The target is the CRISPR system Cms protein Csm2.

Target sequence: MSNGGLPKIVFWADEKAEMINPDLFSTVAEAWAKKIKEVGKIAKDKNKISQIRKFYDEVLLFSDRVKNEDQFKKMLPYLKMLNAKAAYADGRNHITKEFKDFIQDCVSLVNTKKDFDIFVKFFEAFMGFYRYYDELFDRRMRR

Starting nanobody, numbered sequentially along the chain: QVQLQESGGGLVQPGGSLRLSCAASGTDYLGPVLGWYRQAPGKERELVASILSSGRTIYAESVEGRFTISRDNVKNTLYLQMNSLKPEDTAMYYCRDFFRDSWGQGTQVTVSS

All structures and binding outcomes here are computed predictions, with no measurements behind them.

The first variant makes two substitutions in the binder: Y59L in CDR2 and F98D in CDR3. Y59 has no steady contact, while F98 rests against target R131, Y132 and E135, its backbone hydrogen-bonded to R131. Following these changes, the target is predicted to be bound less well than by the starting design, which remains the current lead. The variant cannot be placed reliably. Aspartate may be too small and polar to replace the ring.

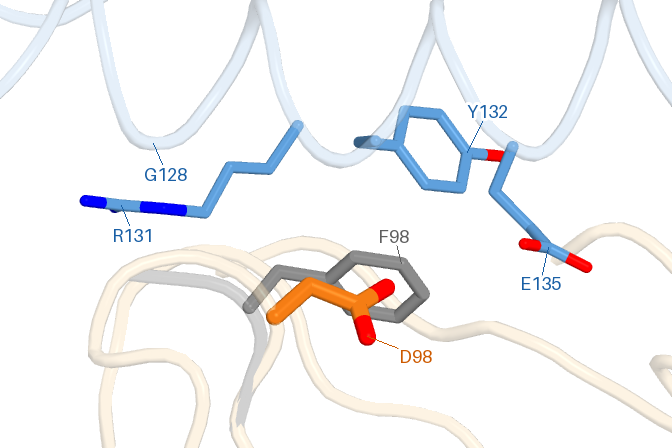
F98D, laid onto the earlier pose, with target R131, Y132 and E135; old side chains are gray, new ones orange and target residues blue. Here and below, any dashes link polar atoms that lie close in one sampled model; the description keeps to bonds found in a majority of the models.

Next, S50R joins Y59F in CDR2. S50 lies against target Y132 and hydrogen-bonds to it. Relative to the current lead, the pair weakens the predicted interaction. No dependable pose emerges, perhaps because arginine overfills the space beside Y132.

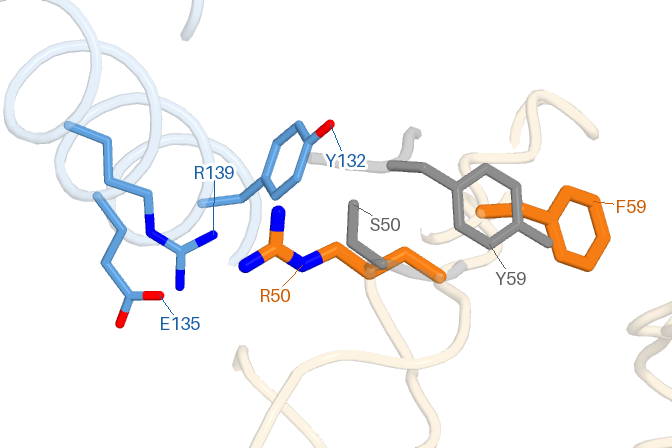
S50R and Y59F with target Y132, E135 and R139.

R96L, F98W and F99I all alter CDR3. R96 only grazes target E135. F99, next to the F98 ring, covers target A125, G128 and F129 and makes a backbone hydrogen bond to R131. With this variant, binding is expected to decrease. Its placement is uncertain, and the three substitutions cannot be judged separately.

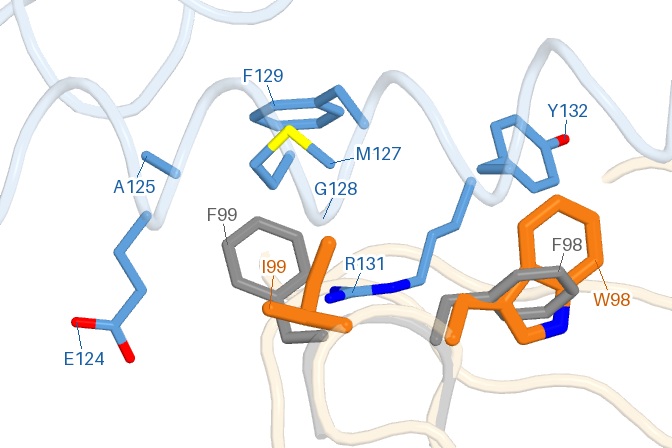
F98W and F99I, laid onto the earlier pose, near target G128, R131 and Y132.

V33G, in CDR1, comes with F99W. V33 sits against target F129 and Y132, and F99 shares the contact with F129. Following these substitutions, the target is predicted to be bound less well than by the current lead. The model finds no convincing pose. Glycine removes a hydrophobic side chain, while tryptophan may crowd the helix.

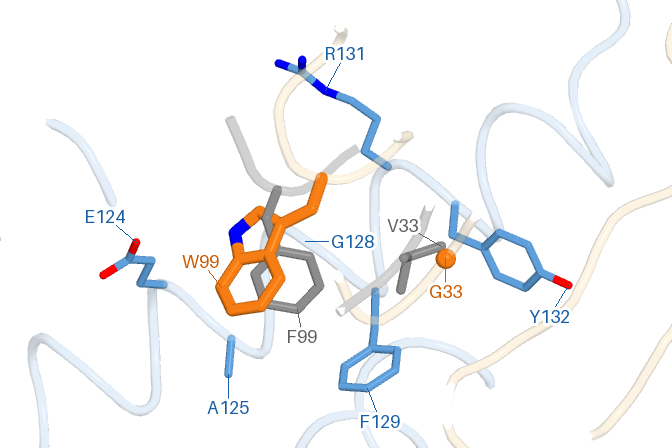
V33G and F99W with target G128, F129 and Y132.

Another variant combines D28S in CDR1 with I58D in CDR2. D28 has no lasting contact, and I58 leans on target L136. Together they make the predicted interaction much stronger, and this variant becomes the current lead. The pose shifts: D58 keeps the L136 contact and forms salt bridges with target R139 and R140, while the backbone of binder L47 hydrogen-bonds to R139. S28 stays clear of the target, so charge pairing at position 58 is the likelier cause, though it is not tested alone.

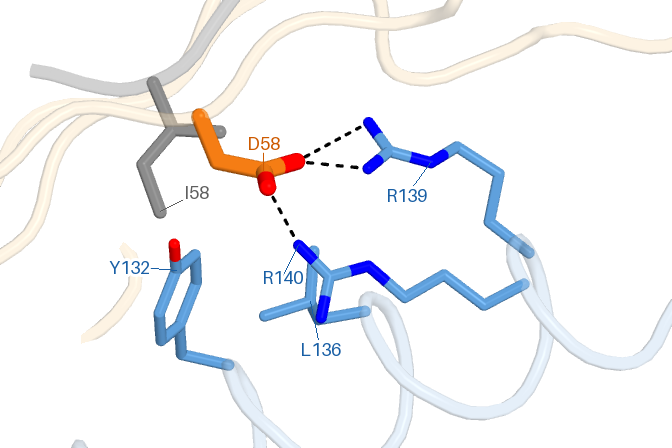
I58D with target L136, R139 and R140.

Y59R and F98L come next. Y59 now brushes target R139, and F98 lies on R131 and Y132. Binding is expected to fall sharply relative to the current lead. No reliable pose is found. Leucine lacks the flat aromatic face, and arginine may bring unwelcome positive charge near R139.

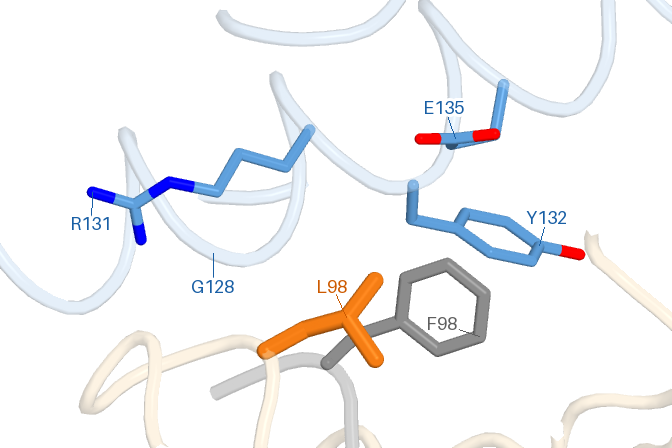
F98L with target G128, R131, Y132 and E135.

L52R is paired with R96K. L52, in CDR2, rests on target Y132, and R96 just reaches E135. Following this pair, the target is predicted to be bound far less well. R52 keeps the Y132 contact, adds a salt bridge to target E30 and hydrogen-bonds to Y133. However, binder R56 loses its own bond to Y133, and K96 has no steady partner. R52 may simply compete with R56, which already pairs with E30, so new contacts need not mean a net gain.

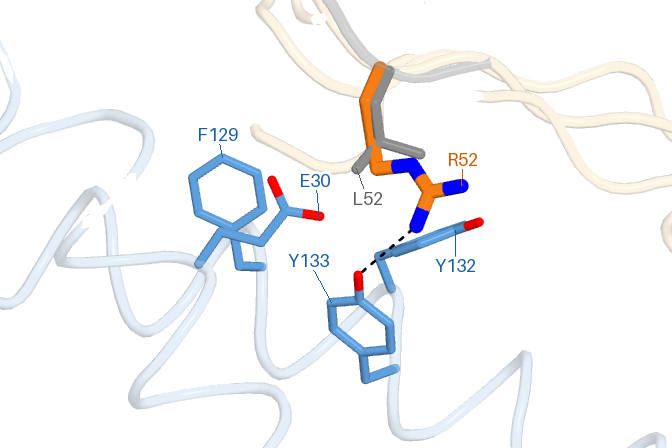
L52R with target E30, Y132 and Y133.

V33P, L52A and F98H each replace a residue touching target Y132. Relative to the current lead, they greatly weaken the predicted interaction. The binder has no trustworthy placement, plausibly because the hydrophobic surface around that tyrosine is disturbed from several sides.

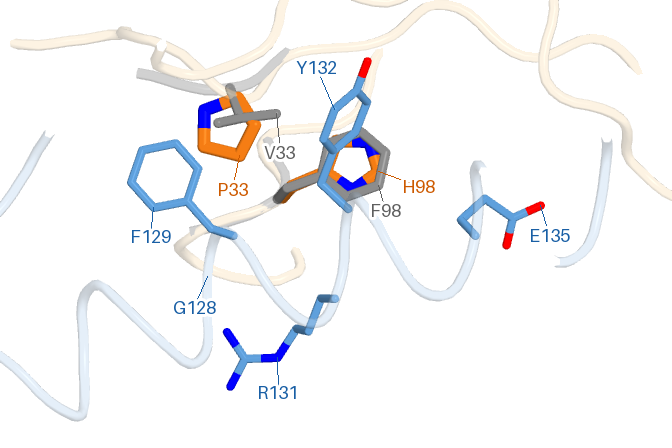
V33P and F98H, laid onto the earlier pose, with target F129, R131 and Y132.

S50M is tried with Y59F, replacing the serine bonded to target Y132 and the tyrosine skimming R139. Binding is expected to drop steeply, and the pose is unresolved. Like arginine, methionine may be too long for position 50, although both were tested alongside Y59F.

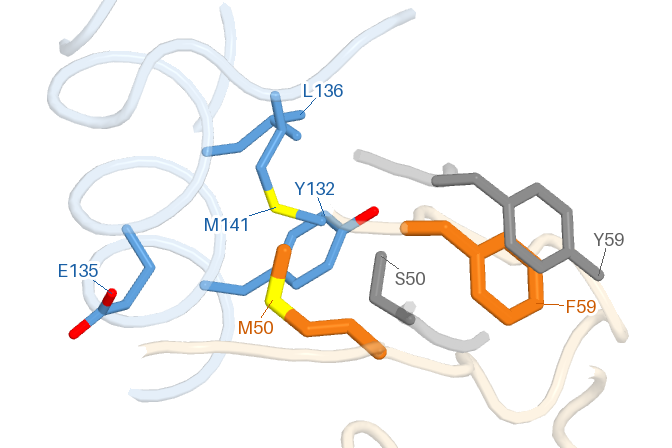
S50M and Y59F with target Y132, E135 and L136.

The next variant carries D58S, Y59A and R96N. D58 pairs with target R139 and R140, whereas Y59 and R96 make only glancing contacts. Following these substitutions, the target is predicted to be bound much less well than by the current lead. In a shifted pose, S58 hydrogen-bonds to target Y132, N96 to R131, and the A59 backbone to that of R142. Binder L47, E61 and E64 pick up contacts around target M141 and R142. These apparently cannot repay the loss of the D58 salt bridges, the hydrogen bonds from binder S50 and L47, and the contact of binder Y37 with target E135.

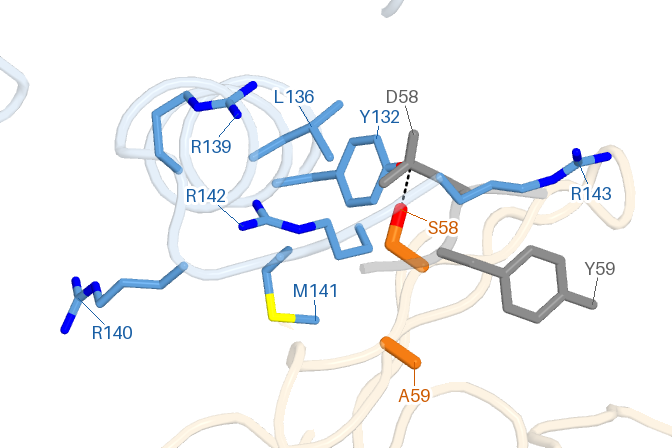
D58S and Y59A with target Y132, R139, R140 and R142.

L52I, R56Y and D58F all fall in CDR2. L52 touches target Y132, R56 engages E30 and Y133, and D58 pairs with R139 and R140. The trio makes the predicted interaction far weaker. No pose is dependable, probably because uncharged rings cannot replace the salt bridges.

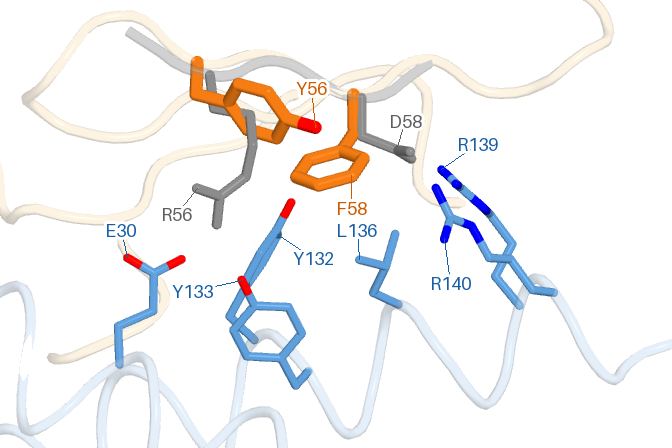
R56Y and D58F, laid onto the earlier pose, with target E30, R139 and R140.

S50I, L52F and Y59N change two neighbours of target Y132 and the residue grazing R139. Binding is expected to decrease greatly, with the binder's position left unclear. The added bulk may crowd Y132, and isoleucine cannot supply the serine's hydrogen bond.

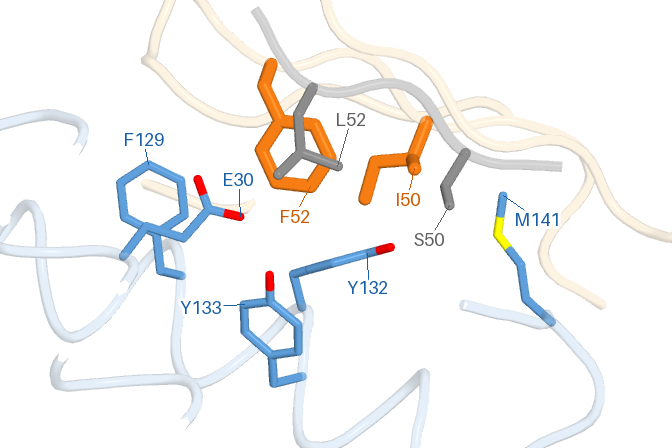
S50I and L52F with target F129, Y132 and Y133.

V33I is combined with F99I. V33 contacts target F129 and Y132, while F99 spans A125, G128 and F129. Following these substitutions, the target is predicted to be bound better, and the variant becomes the current lead. I33 keeps the valine's contacts and also reaches G128. I99 lies on E124 and A125, retaining the backbone bond to R131. The two may fit the helix in complementary ways, outweighing the loss of binder L47's bond to R139 and the approach of binder R96 to the like-charged R131. F99I also appeared in a variant predicted to be weaker, so its partners seem to matter.

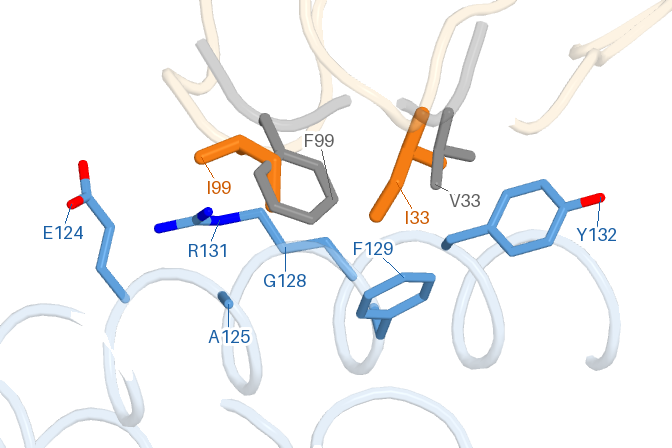
V33I and F99I with target E124, A125, G128, F129 and Y132.

Y29I, L30S and P32G replace CDR1 residues with no steady target contact. Relative to the current lead, they strengthen the predicted interaction and are carried forward. The new residues also stay off the target, and binder I99 loses touch with A125. The contacts do not explain the gain.

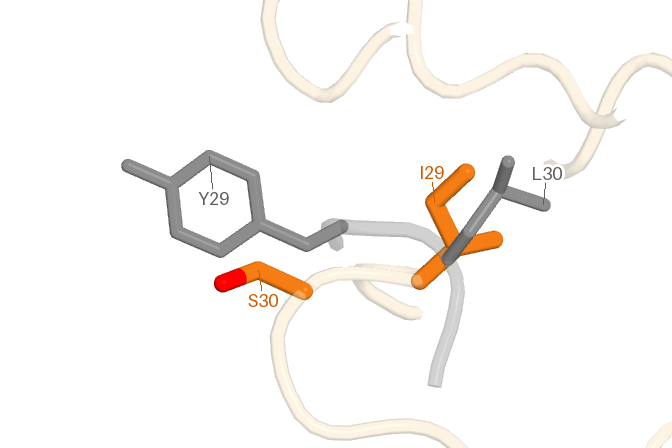
Y29I and L30S, with no target residue close enough to draw.

L52Y comes with D101A. L52 rests on target Y132, and D101, in CDR3, forms a salt bridge with R131. Binding is expected to fall far below that of the current lead. The variant has no reliable placement. Alanine cannot pair with R131, and tyrosine may be too bulky at position 52.

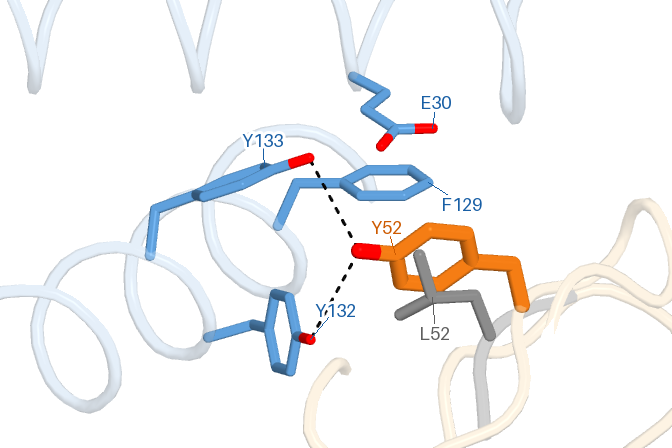
L52Y with target E30, F129, Y132 and Y133.

S53G and S54D alter CDR2, where S53 lightly brushes target S26 and F129 and S54 has no steady partner. Following these substitutions, the target is predicted to be bound better than by the current lead, and both are kept. Neither new residue makes a lasting contact. A more favorable loop shape is possible, but the contacts offer no explanation.

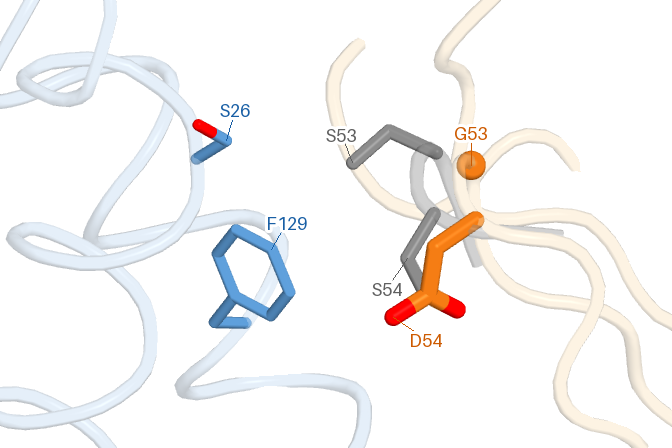
S53G and S54D with target S26 and F129.

This last variant is the best overall, with a confidently modelled interface and much stronger predicted binding than the start. It carries D28S, Y29I, L30S, P32G, V33I, S53G, S54D, I58D and F99I.

Final sequence: QVQLQESGGGLVQPGGSLRLSCAASGTSISGGILGWYRQAPGKERELVASILGDGRTDYAESVEGRFTISRDNVKNTLYLQMNSLKPEDTAMYYCRDFIRDSWGQGTQVTVSS

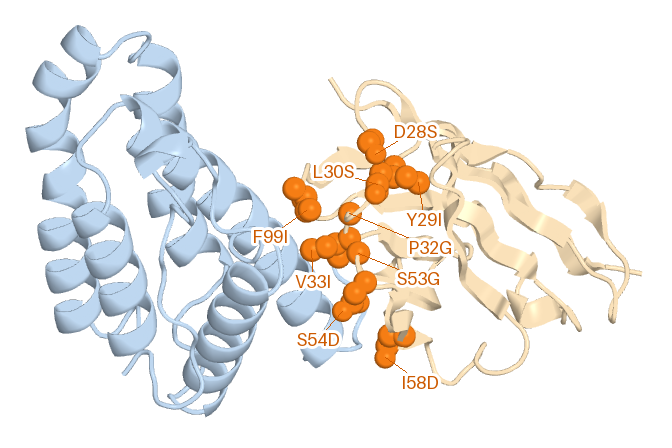
The final complex, with the target pale blue, the binder pale orange and side chains that differ from the start as orange spheres.

The predictions favor a close hydrophobic fit along the target helix bearing G128, F129 and Y132. On the binder, that means isoleucine at 33 and 99, leucine at 52, phenylalanine at 98 and a small hydrogen-bonding serine at 50. The backbones of 98 and 99 bond to target R131, while framework Y37 and L47 meet E135. Around this core, the predictions favor complementary charges: binder R56 for target E30, D58 for R139 and D101 for R131.

They disfavor variants that remove those charges, enlarge positions 50 or 52, replace F98, or put glycine or proline at 33. Because substitutions always came in groups, these preferences are inferences, and the predicted gains from loop residues outside the interface remain unexplained.